# Mutating a minibinder against a nucleotidyl transferase domain protein

The target was a polymerase nucleotidyl transferase domain-containing protein from Candidatus Moranbacteria.

Target sequence: MTKIQGLENYKSVEIQNTILSHIDYLREHFYLEDLDFSIQGIIPFGSRILGFPGRESDLDIKIQYIGSAREDDLFNALNNKKTRLNIEDIEVDFYPEKILTNC

Starting binder: QSSSSGKYIVALDKNGKYVHMQLLSKDMSKSLEKKKEKHGVEYKYVNELSLKELEKVYEYLKKKYEKYKNEKATAYMYKNFLEVIKKEIEKKKQ

Computed backbone of the complex, before any changes:
């Protein structure tokens, strides 16, 4: 996982495990996720990776997945205001990206 | 020396049922406090769990591993969690 501006002192595995544990929590306890998806990749991107974050910039995380879940449904479930993930004071925005399984 | 990078914590509900587990670094403590306030769970360090609690968590994590074993990163996370719990169980049985 690439270094993230504002979180440079965190190990990449710590960030990845925080994200995965958060998603696991959402899968178990909020029933927001009758969605069929299997995570294939977790990719930071956006201003904090390019080095141009504002003070209030979110951390953008691409979630590559396979399964029948619609990207819009996953986006709404992962980014719900009631359950939004913060790492320190940085909000995490998830961007699910369905990848093809028939190749 | 206090661990600055590698302590595992477990969240349990009021009945002692597993909610989730994560690796805690000192710099993630604000996110943890937010979760405690929002979700009404108690976080304990793995070394603070009783043998009975550890065995219960271990069995639950085995189920999670099997459920997600085809999701590579998630399966790897649970495998690591299982090793952490197993080591603590062995320590408490000495």
């Amino acid at each position: 996982m690439t270094k993230i501006q504002g979180l440079e002192n965190y190990k990449s595995v710590e960030i990845q495990n925080t994200i995965l544990s958060h998603i696991d929590y959402l899968r178990e306890h909020f029933y927001l996720e009758d969605l069929d998806f299997s995570i294939q990749g977790i990719i930071p991107f956006g201003s904090r990776i390019l080095g141009f974050p504002g003070r209030e910039s979110d951390l953008d995380i691409k979630i590559q997945y396979i399964g029948s879940a619609r990207e819009d449904d996953l986006f709404n479930a992962l980014n719900n205001k009631k359950t939004r993930l913060n790492i320190e004071d940085i909000e995490v925005d998830f961007y699910p990206e369905k990848i093809l399984t028939n190749c | 020396q206090s661990s600055s990078s590698g302590k595992y914590i477990v969240a349990l509900d009021k009945n002692g049922k597993y909610v989730h587990m994560q690796l805690l670094s000192k710099d993630m403590s604000k996110s943890l406090e937010k979760k405690k306030e929002k979700h009404g769970v108690e976080y304990k360090y793995v070394n603070e769990l009783s043998l009975k609690e550890l065995e219960k968590v271990y069995e639950y994590l085995k189920k999670k591993y099997e459920k997600y074993k085809n999701e590579k990163a998630t399966a790897y996370m649970y495998k690591n969690f299982l090793e952490v719990i197993k080591k603590e169980i062995e320590k408490k049985k000495q």

Every structure and outcome here came from a computer model, and none was measured in a laboratory.

## Step 1: p.His20Lys + p.Ala73Leu

In strand 2, binder His20 hydrogen-bonded to target Ser21 and lay against target Tyr25. Binder Ala73, in helix 3, grazed target Gln16 and Leu20.

Predicted affinity rose, and this variant became the parent. The binder shifted, with its Lys20 still against target Tyr25 and its Leu73 meeting target Leu20 and Gly41. Leucine may have filled hydrophobic space beyond alanine's reach, though either mutation could have contributed.

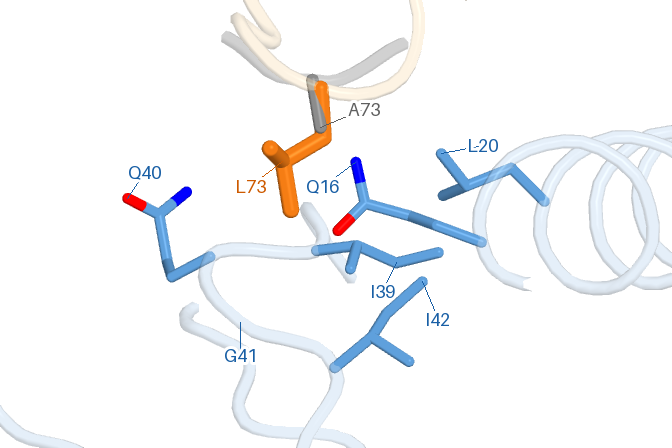
This view shows p.Ala73Leu, old side chain gray and new orange, with target residues including Gln16, Leu20 and Gly41 in blue. Each close-up shows one of several predicted models, with close polar atoms joined by dashes; the text follows the consensus of the predictions, so the two can differ.

## Step 2: p.Gln22Leu + p.Tyr78Ile

Binder Gln22, in strand 2, rested on target Thr18. Binder Tyr78, in helix 3, touched and hydrogen-bonded to target Asp24.

The variant scored about level with the parent, which was retained. Leucine kept the Thr18 contact, while isoleucine had no lasting partner. The tyrosine's hydrogen bond therefore seemed dispensable in this combination.

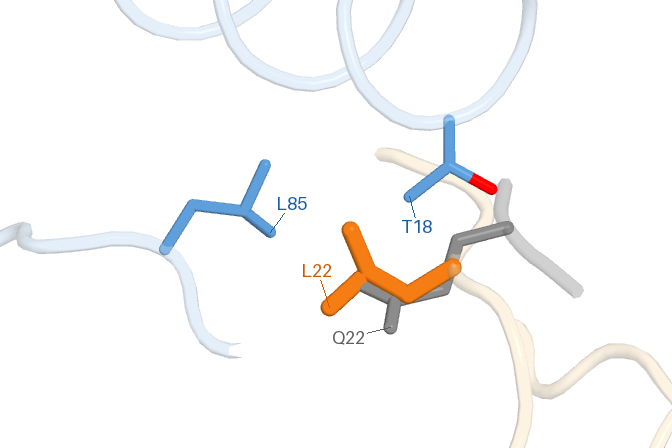
The mutation p.Gln22Leu appears with target Thr18 and Leu85.

## Step 3: p.Ser4Lys + p.Gln22Tyr

Binder Ser4, in a loop, made a backbone hydrogen bond to target Glu14, while binder Gln22 leaned on target Thr18.

The calculation disfavored the pair, and it was dropped. The lysine made no persistent contact, and the tyrosine only brushed target Ser21. A bulky ring may have fitted poorly beside Thr18, but the lost hydrogen bond could also have mattered.

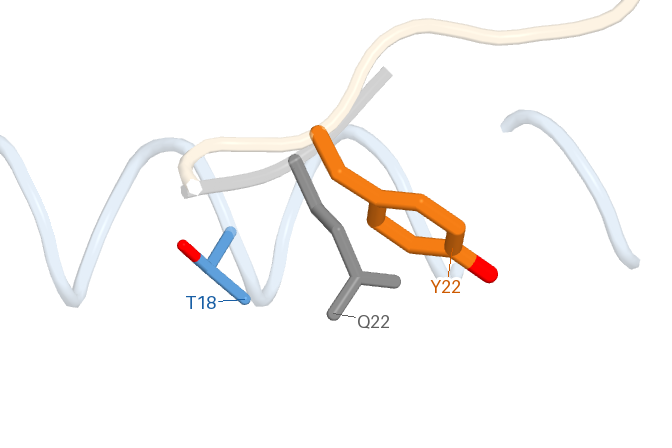
Here p.Gln22Tyr is drawn with target Thr18.

## Step 4: p.Lys64Glu + p.Tyr76Pro

Binder Lys64, in helix 2, formed salt bridges with target Asp24 and Glu28. Binder Tyr76, in helix 3, touched target Val13.

Predicted affinity hardly moved, so the parent stayed. Neither replacement engaged the target, and binder Glu71 lost its salt bridge to target Arg27. The contacts did not explain why a charge reversal and a helical proline were tolerated.

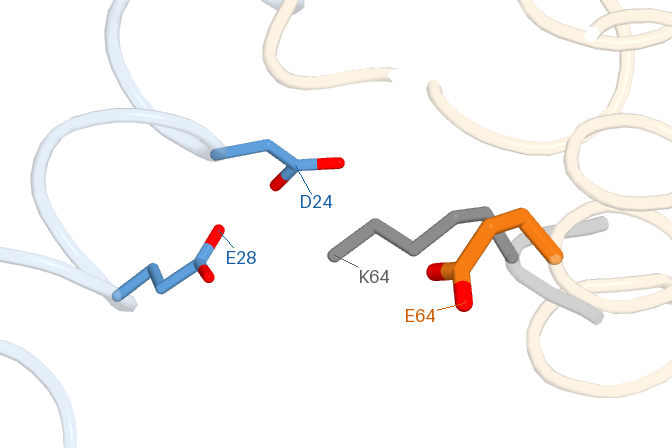
Target Asp24 and Glu28 accompany p.Lys64Glu.

## Step 5: p.Met21Thr + p.Glu71Val

Binder Met21, in strand 2, made a backbone hydrogen bond to target Ser21. Binder Glu71, in a loop, paired with target Arg27 and hydrogen-bonded to target Ser38 and the Ile39 backbone.

These mutations were predicted to weaken binding and were discarded. Threonine preserved the backbone bond, but valine held no contact. Losing the carboxylate's polar interactions was a plausible cause.

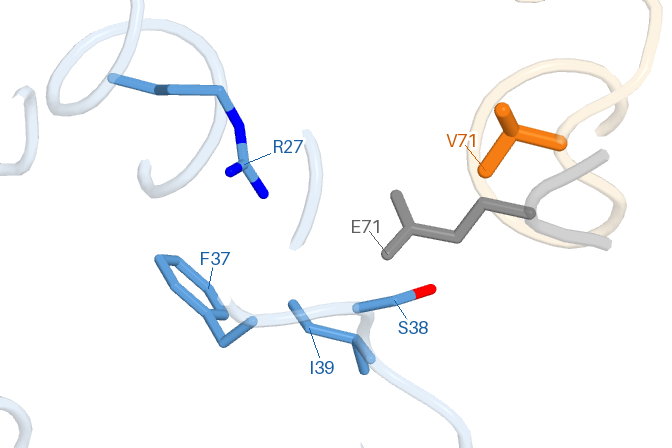
The close-up shows p.Glu71Val with target Arg27, Ser38 and Ile39.

## Step 6: p.Val19Ala + p.Tyr78Glu

Binder Val19, in strand 2, sat against target Tyr25, and binder Tyr78 hydrogen-bonded to target Asp24.

The variant scored far below the parent and was set aside. The model could not place it reliably, leaving no contacts to inspect. Glutamate might have repelled Asp24, and alanine offered less nonpolar surface to Tyr25.

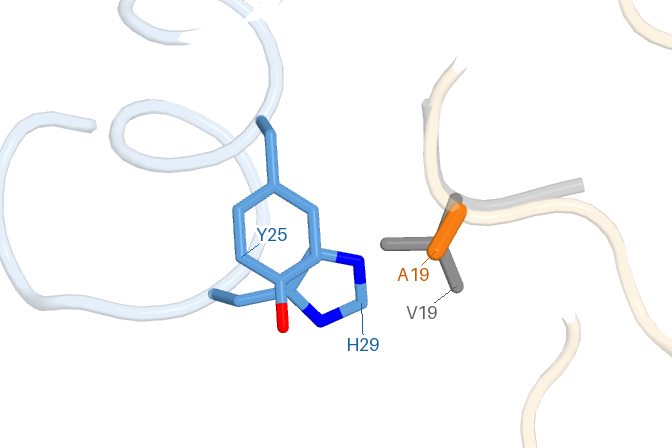
Target Tyr25 and His29 are drawn with p.Val19Ala.

## Step 7: p.Lys67Ala + p.Leu73Glu

Binder Lys67, in helix 2, formed a salt bridge with target Glu28. Binder Leu73 nestled against target Leu20 and Gly41.

Predicted affinity fell, and the parent stood. Alanine gave up the salt bridge, while glutamate still touched Leu20 and hydrogen-bonded to target Gln16. That bond apparently could not offset the missing ion pair, a charge beside a hydrophobic residue, or both.

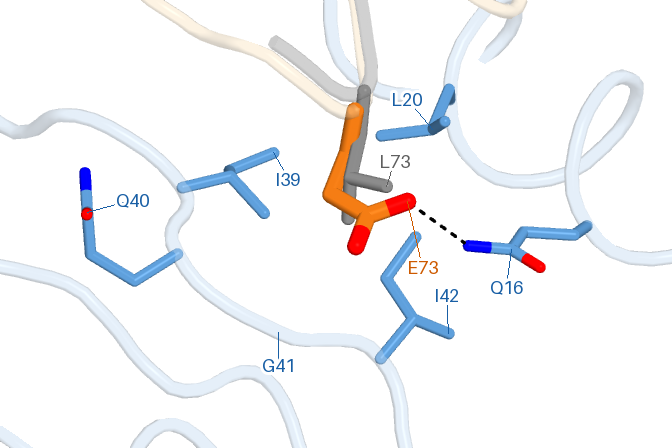
This view places p.Leu73Glu among target Gln16, Leu20 and Gly41.

## Step 8: p.Lys35Gln + p.Thr74Ile

Binder Lys35, in helix 1, had no regular partner on the target. Binder Thr74, in helix 3, only skimmed target Leu20 and Arg27.

The calculation favored this variant, making it the parent. Gln35 remained unengaged, but Ile74 settled against target Leu20. Binder Leu73 also reached target Ile39, and binder Lys20 hydrogen-bonded to target His22. Fuller hydrophobic coverage of Leu20 probably helped, although isoleucine was not tested alone.

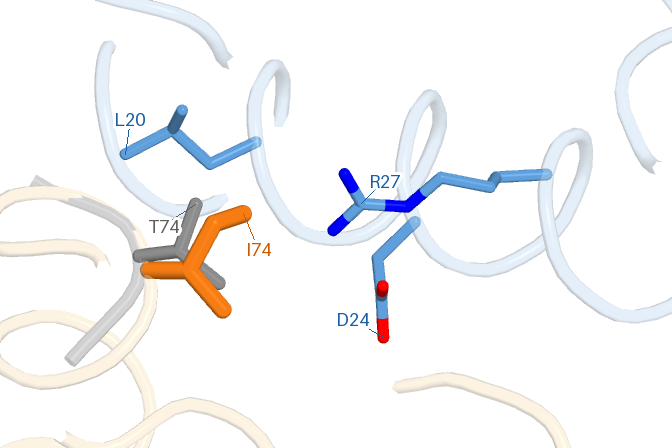
Here p.Thr74Ile appears with target Leu20, Asp24 and Arg27.

## Step 9: p.Lys20His + p.Tyr78Asn

Binder Lys20 hydrogen-bonded to target His22 and lay along target Tyr25. Binder Tyr78 still contacted target Asp24.

Predicted affinity fell sharply, and neither mutation was kept. The binder moved, its histidine retained only Tyr25, and its asparagine found no partner. Since isoleucine had been tolerated at binder position 78, lost nonpolar bulk seemed a likelier problem there than the lost hydrogen bond. Reverting Lys20 may have added to the cost.

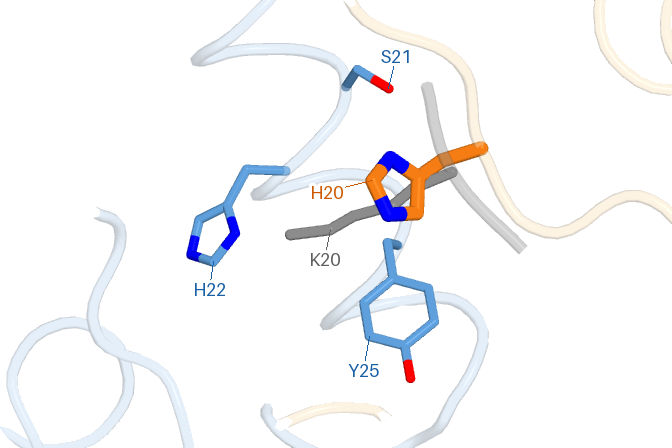
Target Ser21, His22 and Tyr25 are shown with p.Lys20His.

## Step 10: p.Gln22Met + p.Leu24Met

Binder Gln22 rested on target Thr18, while binder Leu24, in the following loop, grazed target Tyr10 and Glu88.

The calculation showed no clear preference, leaving the parent in place. Met22 maintained the Thr18 contact, and Met24 made no consistent one. Like leucine earlier, methionine seemed an adequate stand-in for glutamine.

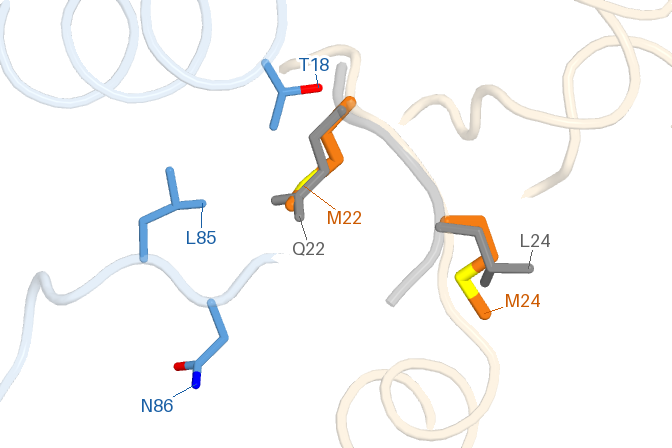
The pair p.Gln22Met + p.Leu24Met appears with target Thr18, Leu85 and Asn86.

## Step 11: p.Tyr18His + p.Lys20Ser

Binder Tyr18, in a loop, lightly touched target Ser21. Binder Lys20 engaged target His22 and Tyr25.

This combination scored below the parent and went no further. The histidine brushed target His29, and the serine lost both of lysine's partners. Serine was probably too short to cover the tyrosine ring or reach His22.

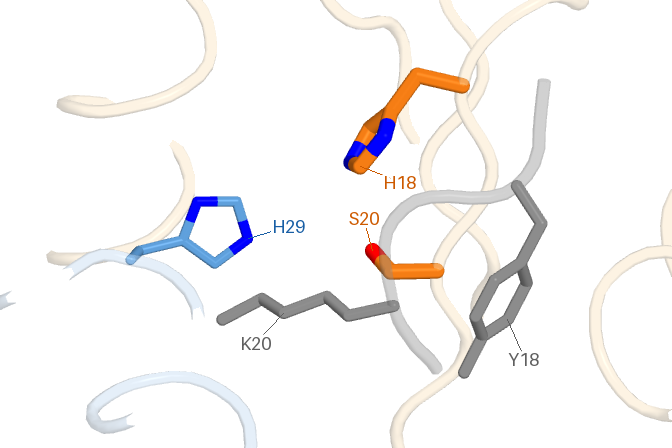
With the old binder overlaid on the new pose, p.Tyr18His + p.Lys20Ser is shown with target His29.

## Step 12: p.Gln22Val + p.Glu71Trp

Binder Gln22 touched target Thr18, and binder Glu71 held its salt bridge with target Arg27.

The pair was predicted to weaken binding greatly and was abandoned. No dependable bound arrangement emerged. As in step 5, an uncharged replacement for Glu71 could not form the salt bridge, though tryptophan's bulk or valine's branching might also have interfered.

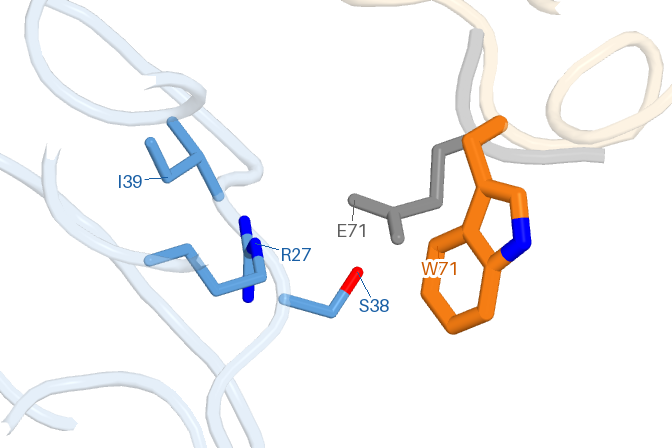
The close-up shows p.Glu71Trp with target Arg27, Ser38 and Ile39.

## Step 13: p.Gln22Lys + p.Tyr76Trp

Binder Gln22 and Tyr76 lay against target Thr18 and Val13, respectively.

Predicted affinity declined, so the parent was kept. Lysine only skimmed Thr18, tryptophan made no stable contact, and binder Lys20 lost its bond to target His22. Losing the Val13 contact had been tolerated in step 4, which tentatively pointed to position 22.

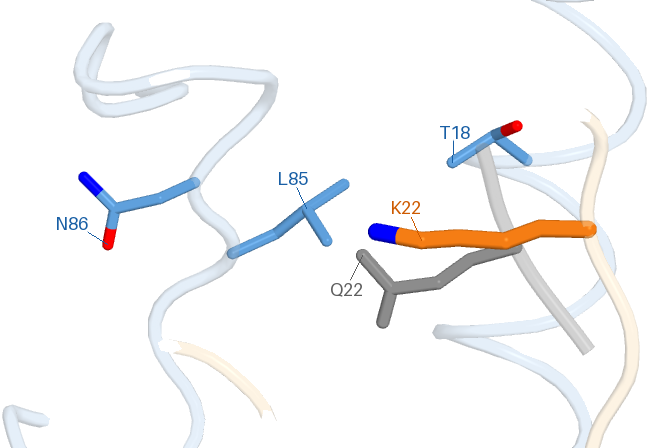
Here p.Gln22Lys is drawn with target Thr18, Leu85 and Asn86.

## Step 14: p.Gln22His + p.Lys64His

Binder Gln22 met target Thr18, and binder Lys64 paired with target Glu28.

The variant was disfavored by the calculation and was not carried forward. Each histidine merely grazed its predecessor's partner. Because step 4 had tolerated losing Lys64's salt bridges, a poorer fit against Thr18 was the more consistent explanation.

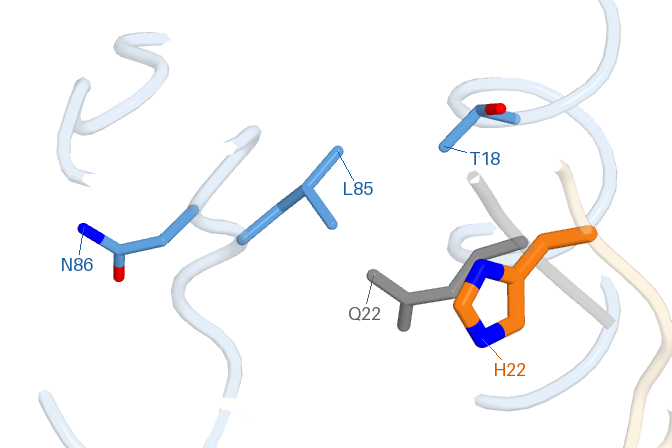
Target Thr18, Leu85 and Asn86 accompany p.Gln22His.

## Step 15: p.Tyr68Phe + p.Phe81Trp

Binder Tyr68, in helix 2, touched target Asp24 and Arg27 and hydrogen-bonded to target Glu28. Binder Phe81, in helix 3, covered target Asn17 and Ser21.

Predicted affinity held roughly steady, and the parent remained. Phenylalanine kept only Asp24, whereas tryptophan added target Thr18 and a hydrogen bond to Ser21. The gains and losses may have canceled.

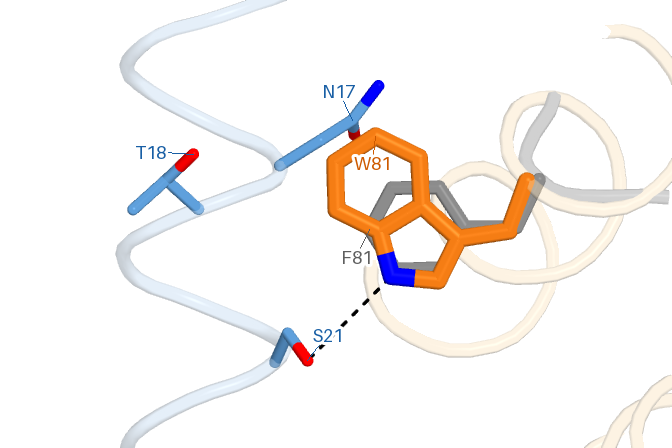
This view shows p.Phe81Trp with target Asn17, Thr18 and Ser21.

## Step 16: p.Asp27Lys + p.Asn80His

Binder Asp27, in the loop before helix 1, sat near the similarly charged target Asp89. Binder Asn80, in helix 3, brushed target Val13 and Asn17.

The variant scored far above the parent and replaced it. Lys27 lay against target Asn86, while His80 only grazed Asn17. Binder Gln22 gained a hydrogen bond to the Asn86 backbone, and binder Leu23 reached target Ile87. Relieving charge repulsion probably let this segment settle onto the target, although a contribution from His80 could not be excluded.

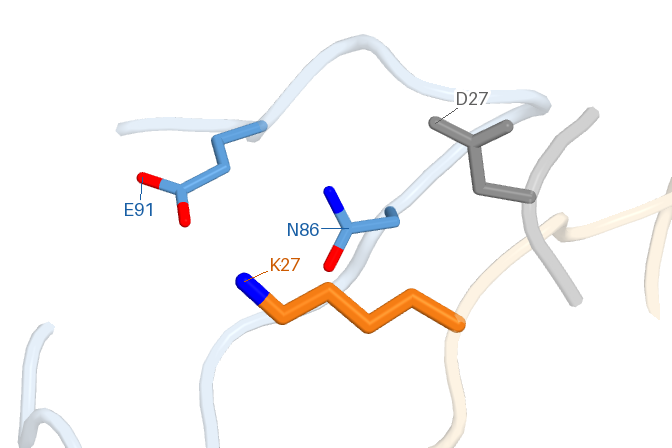
With the old binder overlaid on the new pose, p.Asp27Lys appears with target Asn86 and Glu91.

## Step 17: p.Tyr18Leu + p.Phe81Tyr

Binder Tyr18 skimmed target Ser21, and binder Phe81 rested on target Asn17 and Ser21.

Predicted affinity dropped steeply, and the pair was rejected. Leucine made no lasting contact, while tyrosine hydrogen-bonded to the Asn17 backbone but left Ser21. The binder shifted and lost contacts with target Tyr10, Glu14 and His22. Since the larger tryptophan had been tolerated, the hydroxyl seemed more suspect than ring size, though losing Tyr18 could also have been responsible.

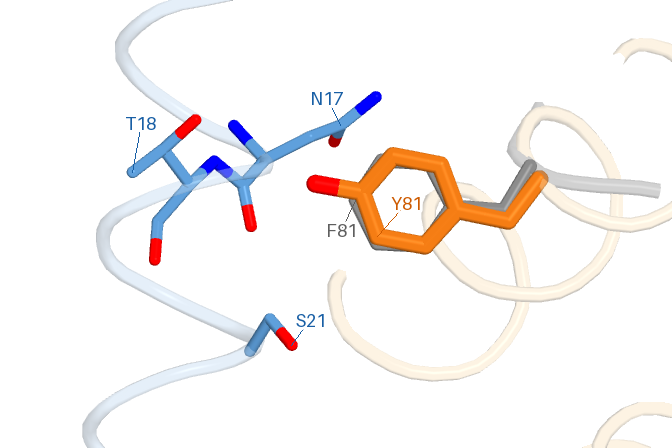
Target Asn17, Thr18 and Ser21 are drawn with p.Phe81Tyr.

## The resulting design

The best design came from step 16 and carried p.His20Lys + p.Asp27Lys + p.Lys35Gln + p.Ala73Leu + p.Thr74Ile + p.Asn80His. It scored far above the starting binder, with a confidently predicted interface.

Final sequence: QSSSSGKYIVALDKNGKYVKMQLLSKKMSKSLEKQKEKHGVEYKYVNELSLKELEKVYEYLKKKYEKYKNEKLIAYMYKHFLEVIKKEIEKKKQ

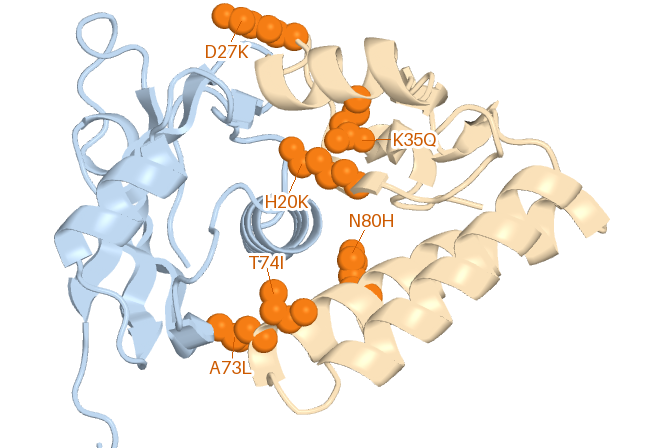
The whole final complex is shown with the target pale blue, the binder pale orange and side chains that differ from the start as orange spheres.

## What the predictions favor

Along the target helix, the predictions favor hydrophobic side chains around target Leu20, supplied by binder Leu73, Ile74 and Met77. Binder Val19 and the long Lys20 cover target Tyr25, with the lysine also bonding to target His22. Binder Glu71 complements target Arg27, and binder Lys67 pairs with target Glu28. The neighboring Lys64 appears less important.

Near the acidic target loop containing Glu88 and Asp89, the predictions favor lysine over aspartate at binder position 27. The surrounding binder segment hydrogen-bonds to the backbone of target Lys82, Asn86 and Glu88. Binder position 22 suits glutamine, leucine or methionine against target Thr18. Position 78 suits tyrosine or isoleucine, and position 81 phenylalanine or tryptophan.

On the binder, the calculations argue against acids at 27, 73 or 78, asparagine at 78, tyrosine at 81, serine at 20, hydrophobic replacements for Glu71, and rings, lysine or valine at 22. Because mutations always came in pairs, each of these preferences remains an inference.